Designing a minibinder against RimI

How can a helical protein grip a surface where greasy side chains, exposed backbone and acidic groups lie side by side? Burying nonpolar atoms is favorable, but every polar group that gives up water needs a new partner. That problem arises at this site on the bacterial ribosomal protein S18 acetylase RimI, a patch of strands bordered by loops and a helix.

The target sequence is: MTAGQDSQIPTGSRTDGASLNDPQRDMTVSVMLADYHDPVHAKALVDLLDAYASDPAGGGEGLCDDVKRGLIPAMASRPDAFSVLAWECLSEDGGLRPIGLINCFEGFSTFAARPLINVHDVAVLPGYRGRGVAQAMLARVEEEARRRGACKLTLEVLEGNQPAMRLYQREGFAPYSLDPAWGTAVMMQKPL

The starting binder, 63 residues long, is: SEEERRRFKRVVREGMKEYATSPTPEEALRKLKELLAKVPEGEENIRKAFDTLIEATERRIAR

This is the structural model for those sequences.
């Protein structure tokens, strides 16, 4: 299982059931499965991930140039990879602005003998947080996960990221445990 | 204005749904053109939004 490098969640996880169809909302937003072979989608994914990596919360340095060039071709070559994009249609000129992404990788649950989907990156542009975008993207991920026959979604989140923790708990995620007496799973890594 | 934003949101959301969820980009294109045909000529920003969605869909078809 590939461990998530950046469990990046918008600070606006307090969106209490807000619907993208709510007439009080100012945004026209849609979420969709990204097409890695569409250059517009590929650029949006790289730009959004780069913006998050440049944010102090994401480490403060953007993606290196080799990653910018190679990421989407690499993901496109993997049947286990998929991504969701959120787009805003701007009322002032009708343009499309990418405002959020989720990157996912299919894994496998040996106990269920079925796929699982790991939610690796979740990013929403700062001006769009707290407005239900991450929730809408997670719903689209769940739809794709079910199409793939997955039995569950998994993710890694820093326990100190309380807005993200609250969003994920509201969306049905919980710390993984078999027997509570043994505690919960932790993410560990060994550089190679 | 608020009324213009509500009208834009209501009408364009249907187009964005077809862009995002149609089974093929060819079907999305057909439905987007049908929706655009119903948009009055005075609704410039709505028409521009549909033009944007149509162009994006055409790029998906052409590759």
């Amino acid at each position: 299982m590939t461990a998530g490098q950046d469990s990046q969640i918008p600070t606006g996880s307090r969106t209490d059931g807000a619907s993208l169809n709510d007439p009080q909302r100012d945004m026209t937003v849609s979420v969709m499965l990204a097409d890695y072979h569409d250059p517009v989608h590929a650029k949006a994914l790289v730009d959004l991930l780069d913006a998050y990596a440049s944010d102090p919360a994401g480490g403060g340095e953007g993606l290196c140039d080799d990653v910018k060039r190679g990421l989407i071709p690499a993901m496109a070559s993997r049947p286990d990879a998929f991504s969701v994009l959120a787009w805003e249609c701007l009322s002032e000129d009708g343009g499309l602005r990418p405002i959020g992404l989720i990157n996912c990788f299919e894994g496998f649950s040996t106990f269920a003998a079925r796929p699982l989907i790991n939610v690796h990156d979740v990013a929403v542009l700062p001006g769009y947080r707290g407005r239900g975008v991450a929730q809408a993207m997670l719903a689209r991920v769940e739809e794709e996960a079910r199409r793939r026959g997955a039995c569950k979604l998994t993710l890694e989140v820093l326990e100190g990221n309380q807005p993200a923790m609250r969003l994920y708990q509201r969306e049905g995620f919980a710390p993984y445990s078999l027997d509570p007496a043994w505690g919960t799973a932790v993410m560990m890594q060994k550089p190679l | 204005s608020e009324e213009e934003r509500r009208r834009f949101k209501r009408v364009v959301r249907e187009g964005m749904k077809e862009y995002a969820t149609s089974p093929t980009p060819e079907e999305a294109l057909r439905k987007l053109k049908e929706l655009l045909a119903k948009v009055p000529e005075g609704e410039e920003n709505i028409r521009k939004a549909f033009d944007t969605l149509i162009e994006a869909t055409e790029r998906r078809i052409a590759r």

Every structure and outcome here comes from computation, with no laboratory measurement behind it. Each candidate carries one or more substitutions in the binder and is compared with the reference, the best design up to that point.

Candidate 1. K9R is predicted to leave binding about the same. Lys9, in binder helix 1, only grazes target Asp26, Met27 and Thr28, whereas arginine rests against the first two and hydrogen-bonds to the backbone of target Arg25. Meanwhile, binder Met16 loses contact with target Val29. The added hydrogen bond brings no evident net gain, so lysine stays.

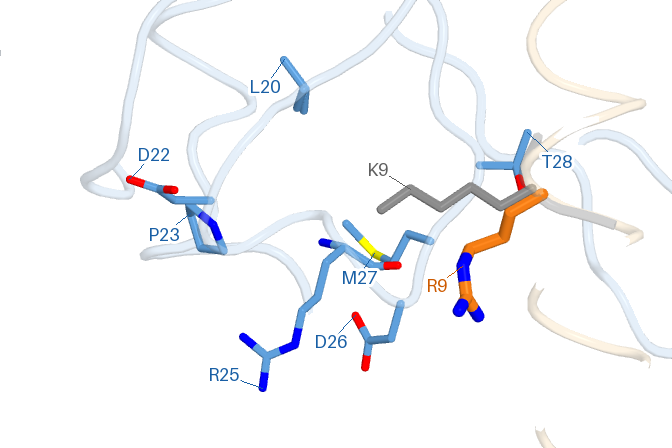
K9R beside target Arg25, Asp26, Met27 and Thr28, with the old side chain gray, the new one orange and target residues blue. In every panel, a dashed line is a polar contact in that particular model; the text follows the consensus of the predictions, so the two can differ.

Candidate 2. V12I with R59Y is predicted to destabilize the complex greatly. In the reference, binder Val12 in helix 1 sits against target Thr28 and Cys89, and binder Arg59 in helix 3 meets target Val40. The candidate cannot be placed reliably, so the cause is unclear, although crowding by isoleucine is possible. Neither substitution is kept.

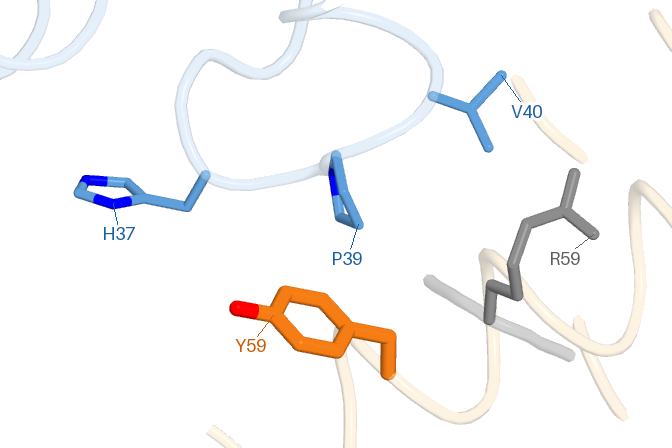
R59Y near target His37, Pro39 and Val40.

Candidate 3. R13Q is predicted to boost binding greatly. Arg13 in binder helix 1 hardly reaches target Thr28, but glutamine lies against it and hydrogen-bonds to the backbone of target Val29. Binder Lys9 gains a hydrogen bond to target Met27's backbone, and binder Arg5 meets target Asp26. The shorter, neutral amide probably suits the strand's exposed backbone. This becomes the reference.

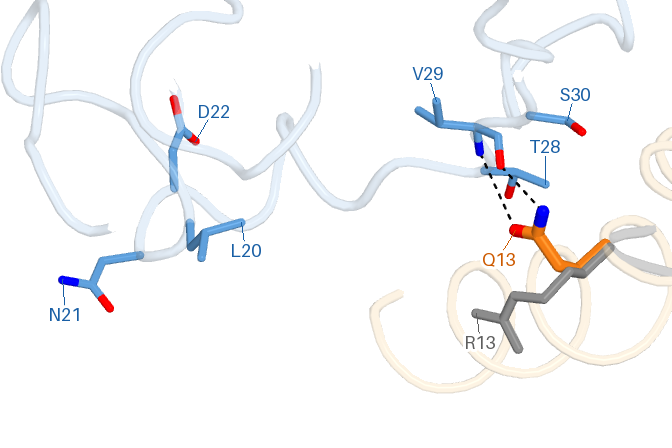
R13Q alongside target Thr28, Val29 and Ser30.

Candidate 4. With K17Y and R59Y, the modelled interface deteriorates. Position 17 in binder helix 1 only brushes target Ser30, before and after. Binder Arg59 touches target Val40 and forms a salt bridge with target Asp38 in the current reference, while tyrosine finds no steady partner. Losing that charge pair is the likelier cost, and the reference stands.

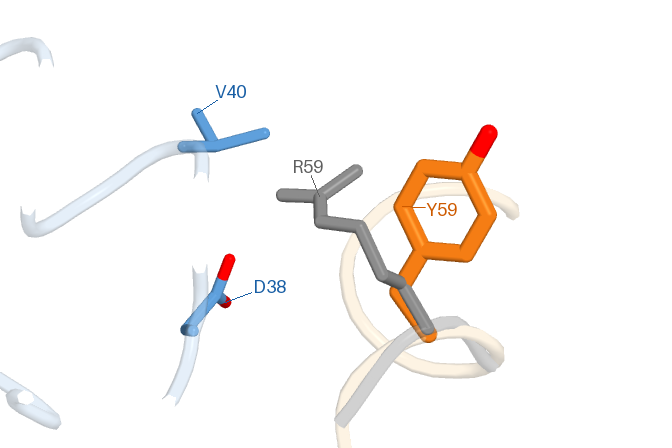
R59Y with target Asp38 and Val40.

Candidate 5. M16F plus R60D is predicted to impair binding severely. Met16 in binder helix 1 nestles among target Thr28, Val29, Ser30, Trp87, Cys89 and Leu96, while Arg60 in binder helix 3 skims target Met32, Asp35 and Asp38. No dependable arrangement emerges for the candidate, which is dropped. A rigid ring may fit poorly where methionine bends, and aspartate may repel the acidic loop.

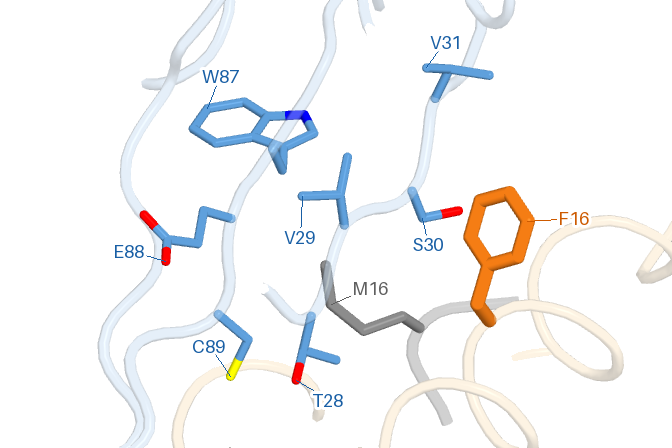
M16F, overlaid on the earlier design's pose, among target Thr28, Val29, Ser30, Trp87 and Cys89.

Candidate 6. The design with A20P and K48Q is predicted to bind far worse. Binder Ala20 in helix 1 contacts target Met32, and binder Lys48 in helix 3 contacts target Asp93, but their replacements cannot be located with confidence. Proline lacks a backbone amide hydrogen and may distort this turn, while glutamine removes a charge beside an acid. Both are discarded.

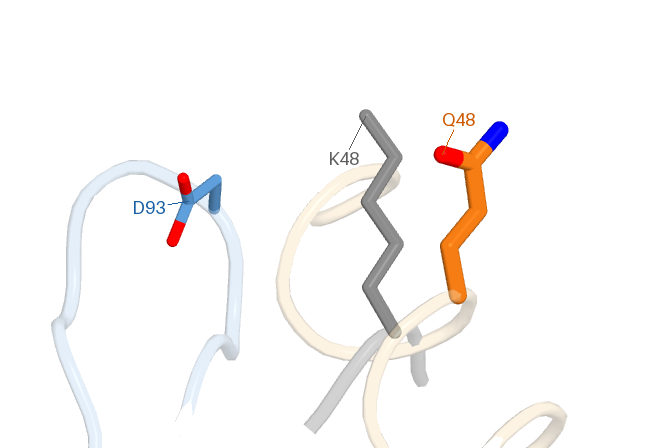
K48Q, overlaid on the earlier design's pose, beside target Asp93.

Candidate 7. A20V is predicted to diminish binding sharply. Valine touches target Ser30 in place of Met32. Binder Tyr19 loses its hydrogen bond to target His41, binder Lys9 loses its bond to the target backbone, and binder Arg5 leaves target Asp26. A branched side chain seems too bulky here and may displace helix 1. Alanine stays.

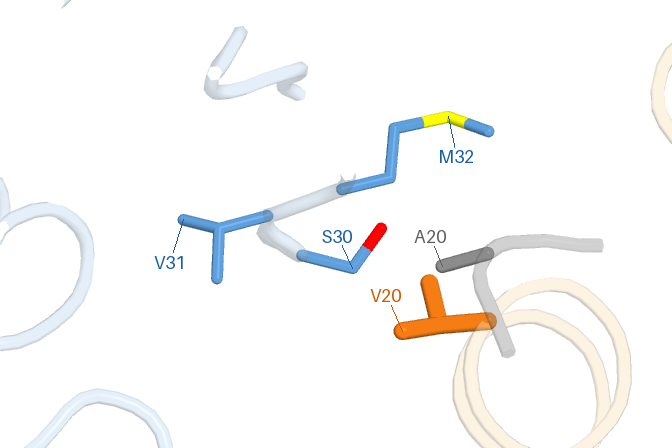
A20V facing target Ser30, Val31 and Met32.

Candidate 8. Together, Q13K and A20G are predicted to destabilize the complex. Lysine loses glutamine's hydrogen bond to target Val29, and glycine lacks the methyl group that rests on target Met32. The hydrogen bonds from binder Lys9 and Tyr19 also disappear, though Tyr19 gains contact with target Leu96. Either substitution could loosen helix 1, and neither is retained.

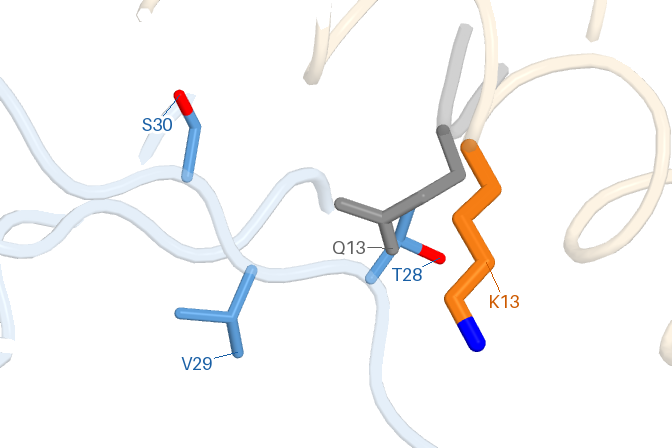
Q13K next to target Thr28, Val29 and Ser30.

Candidate 9. Under Q13R and E43D, the modelled interface deteriorates markedly. Binder loop position 43 has no lasting target contact with either acid. Restoring arginine at 13 removes the hydrogen bond to target Val29, along with those from binder Lys9 and Tyr19. Since this reverses candidate 3, position 13 is the probable cause. The reference is unchanged.

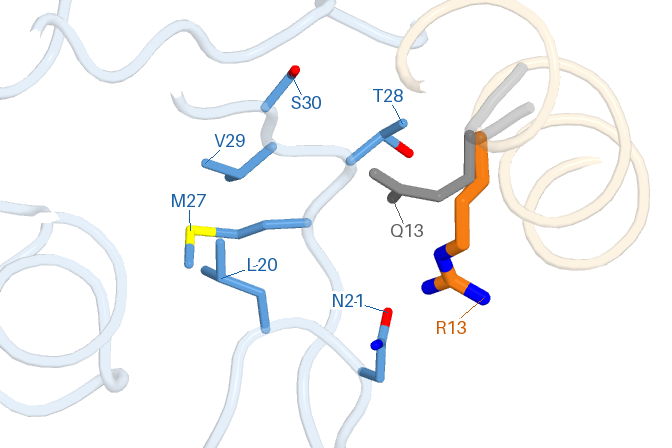
Q13R near target Met27, Thr28, Val29 and Ser30.

Candidate 10. A20S makes essentially no difference to predicted binding. Where alanine leans on target Met32, serine lies only loosely against target Ser30, Val31 and Met32, and binder Arg5 parts from target Asp26. Serine appears small enough to be tolerated, but the reference keeps alanine.

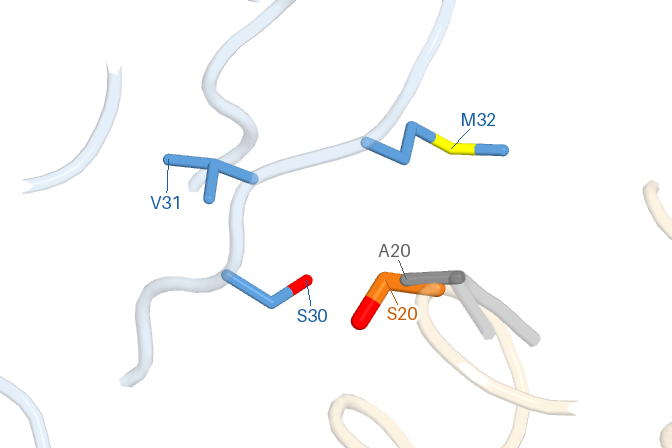
A20S opposite target Ser30, Val31 and Met32.

Candidate 11. Combining R10E, M16L and A20S is predicted to improve binding. Position 10 in binder helix 1 has no steady target contact in either form. Leucine keeps methionine's contacts with target Thr28, Val29 and Ser30 but gives up Trp87, Cys89 and Leu96. Serine now hydrogen-bonds to target Ser30 while touching Met32, and binder Phe8 gains target Thr28. Leucine may let the helix settle so that serine finds its partner, though the contributions cannot be separated. All three enter the reference.

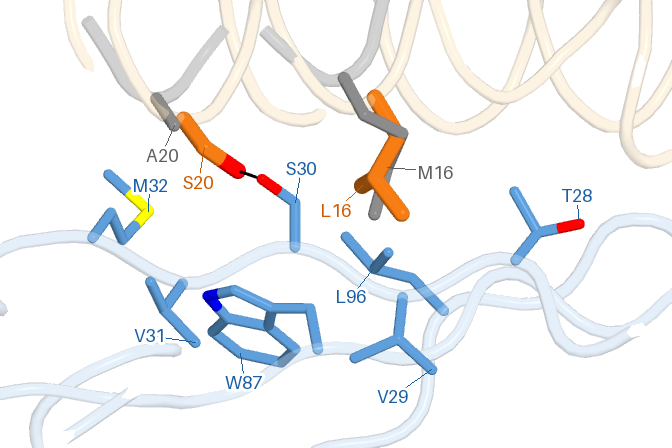
M16L and A20S with target Thr28 through Met32, Trp87 and Leu96.

Candidate 12. K9E with A56L is predicted to diminish binding greatly. Binder Lys9 lies along target Asp26 and Met27, whereas glutamate shifts to target Thr28, perhaps repelled by the aspartate. In helix 3, leucine reaches target Val40, where alanine only grazes target Leu96. Binder Ser20 also loses target Met32, and binder Arg5 nears the like-charged target Arg25. The pair is not carried forward.

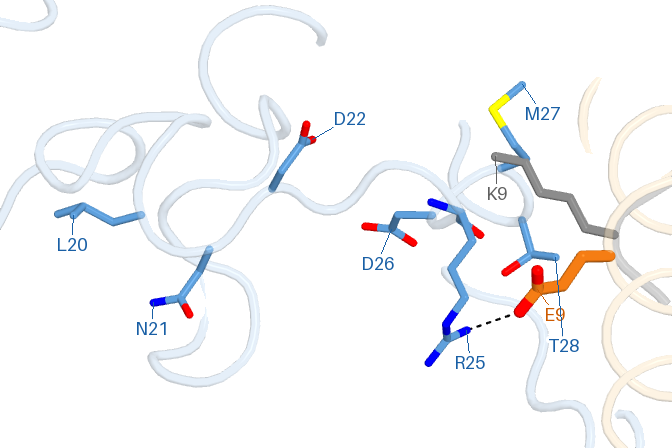
K9E by target Arg25, Asp26, Met27 and Thr28.

Candidate 13. A binder carrying L16I and K48E is predicted to bind much worse. In the reference, binder Leu16 covers target Thr28, Val29 and Ser30, and binder Lys48 lightly meets target Asp93 and Gly94. The candidate's placement is too uncertain to show contacts. Isoleucine's branch near the backbone may fit badly, or glutamate may repel target Asp93. The reference holds.

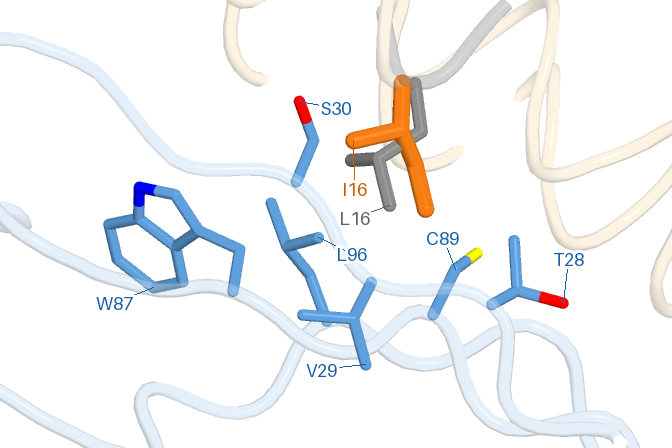
L16I, overlaid on the earlier design's pose, amid target Thr28, Val29, Ser30, Trp87, Cys89 and Leu96.

Candidate 14. K9E, R59N and R63P are jointly predicted to destabilize the complex severely. Glutamate again abandons target Asp26 and Met27, and asparagine loses target Val40. At the binder's tail, proline forfeits Arg63's salt bridge with target Asp35 and its contact with target His37. Binder Arg60 loses its own bridge to that aspartate. Poorer charge matching at two acidic patches is a plausible explanation, and none of the three is kept.

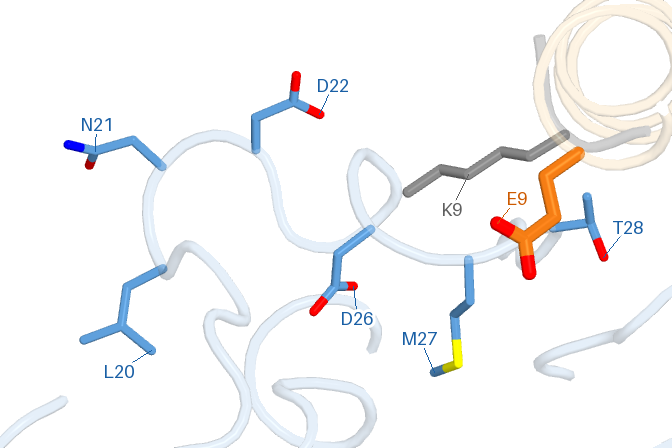
K9E with target Asp26, Met27 and Thr28.

Candidate 15. F8N is predicted to impair binding greatly. The ring of Phe8 in binder helix 1 spans target Thr28, Cys89, Leu90, Ser91 and Gly94, and with asparagine the binder has no convincing position on the target. A small polar amide presumably cannot replace that broad nonpolar surface. Phenylalanine remains.

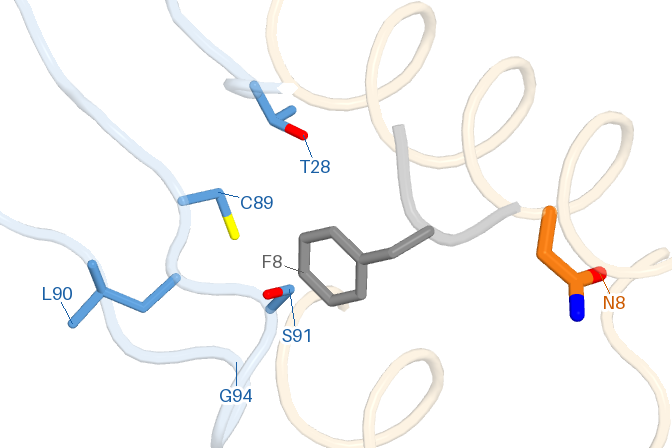
F8N, overlaid on the earlier design's pose, with target Thr28, Cys89, Leu90, Ser91 and Gly94.

Candidate 16. With K9M, K17E and N45D, the design is predicted to bind far worse. In the reference, binder Lys9 adjoins target Asp26 and Met27, binder Lys17 skims target Ser30, and binder Asn45 in helix 3 hydrogen-bonds to the backbone of target Ser91 and Glu92. No trustworthy complex emerges. Each substitution makes the binder more negative, which may suit this acidic site poorly, and aspartate cannot donate hydrogen bonds as asparagine does. All are set aside.

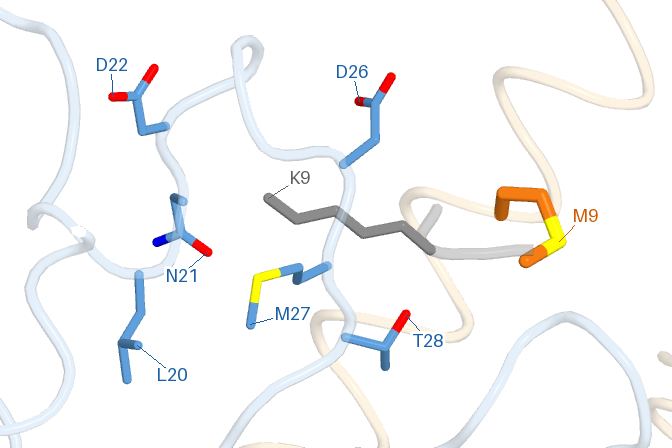
K9M, overlaid on the earlier design's pose, near target Asp26, Met27 and Thr28.

Candidate 17. E14P with T57A is predicted to stabilize the complex. Neither position, in helices 1 and 3 respectively, touches the target steadily before or after. Elsewhere, binder Leu16 and Leu53 both gain contact with target Cys89. A subtle shift of the helices might be responsible, but the contacts do not explain why proline, usually costly in a helix, is accommodated. This becomes the reference.

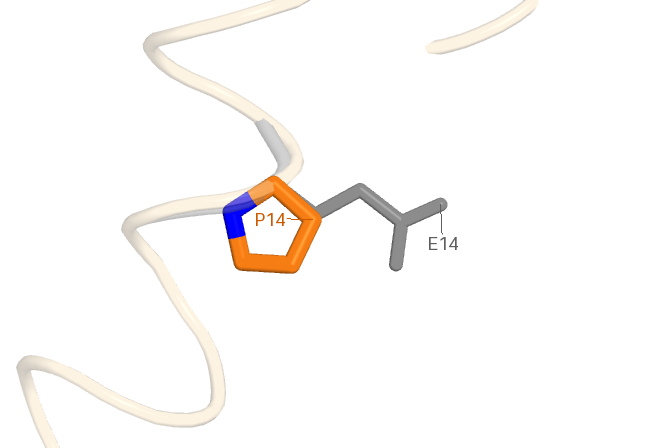
E14P, with no target residue close enough to be drawn.

Candidate 18. With Y19F and L53I, the modelled interface deteriorates sharply. In helix 1, phenylalanine still meets target Met32 but lacks the hydroxyl that hydrogen-bonds to target His41. In helix 3, leucine lies against target Cys89 and Leu96, while isoleucine merely brushes Cys89. Binder Leu16 also loses that cysteine, and binder Arg60 loses its salt bridge to target Asp35, although binder Arg63 gains one. Either substitution may be responsible, and neither is adopted.

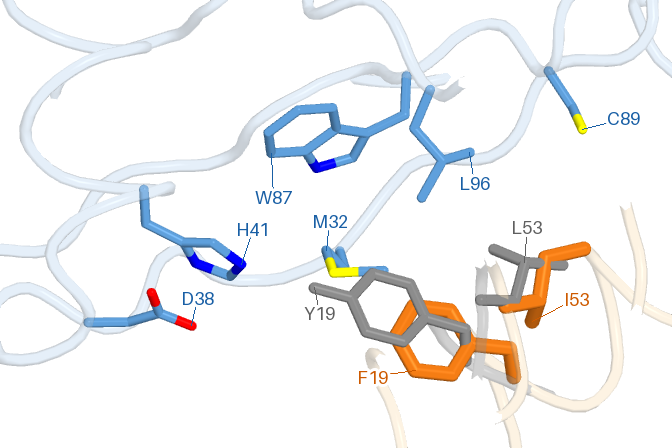
Y19F and L53I with target Met32, His41, Trp87, Cys89 and Leu96.

The best design overall is candidate 17, which is predicted to bind far better than the start and has a confidently modelled interface. It carries R10E, R13Q, E14P, M16L, A20S and T57A.

Its sequence is: SEEERRRFKEVVQPGLKEYSTSPTPEEALRKLKELLAKVPEGEENIRKAFDTLIEAAERRIAR

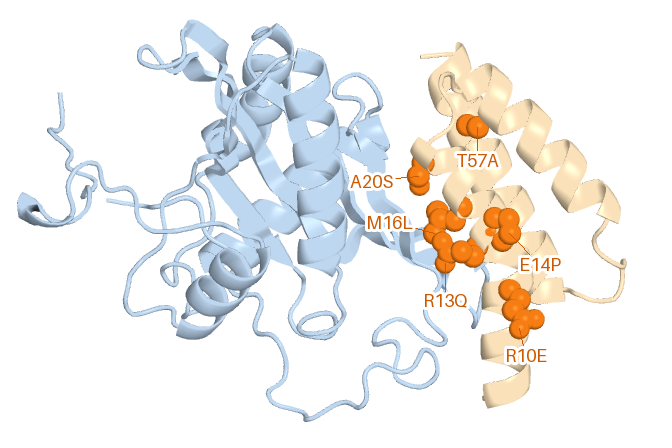
The whole final complex, with the target pale blue, the binder pale orange and side chains that differ from the start as orange spheres.

Against RimI, the predictions favor a nonpolar center, with binder Phe8, Val12, Leu16 and Leu53 gathered around target Cys89. Of these, only Phe8 is tested alone. Around that center they favor neutral hydrogen-bonding groups, most clearly binder Gln13 against the backbone of target Val29. Binder Tyr19 pairs with target His41, and binder Asn45 and Thr52 engage the target backbone between Ser91 and Gly94. Binder position 20 does best with a small residue, alanine or serine. At the edges, positive side chains at binder positions 9, 59 and 60 appear to suit target Asp26, Asp38 and Asp35 respectively.

The predictions most directly disfavor asparagine at binder position 8, arginine at 13 and valine at 20. Less certainly, because the substitutions come in combination, they argue against acids facing the target's acidic loops, isoleucine at 12, 16 or 53, an aromatic ring at 16 or 59, and loss of the hydroxyl on binder Tyr19.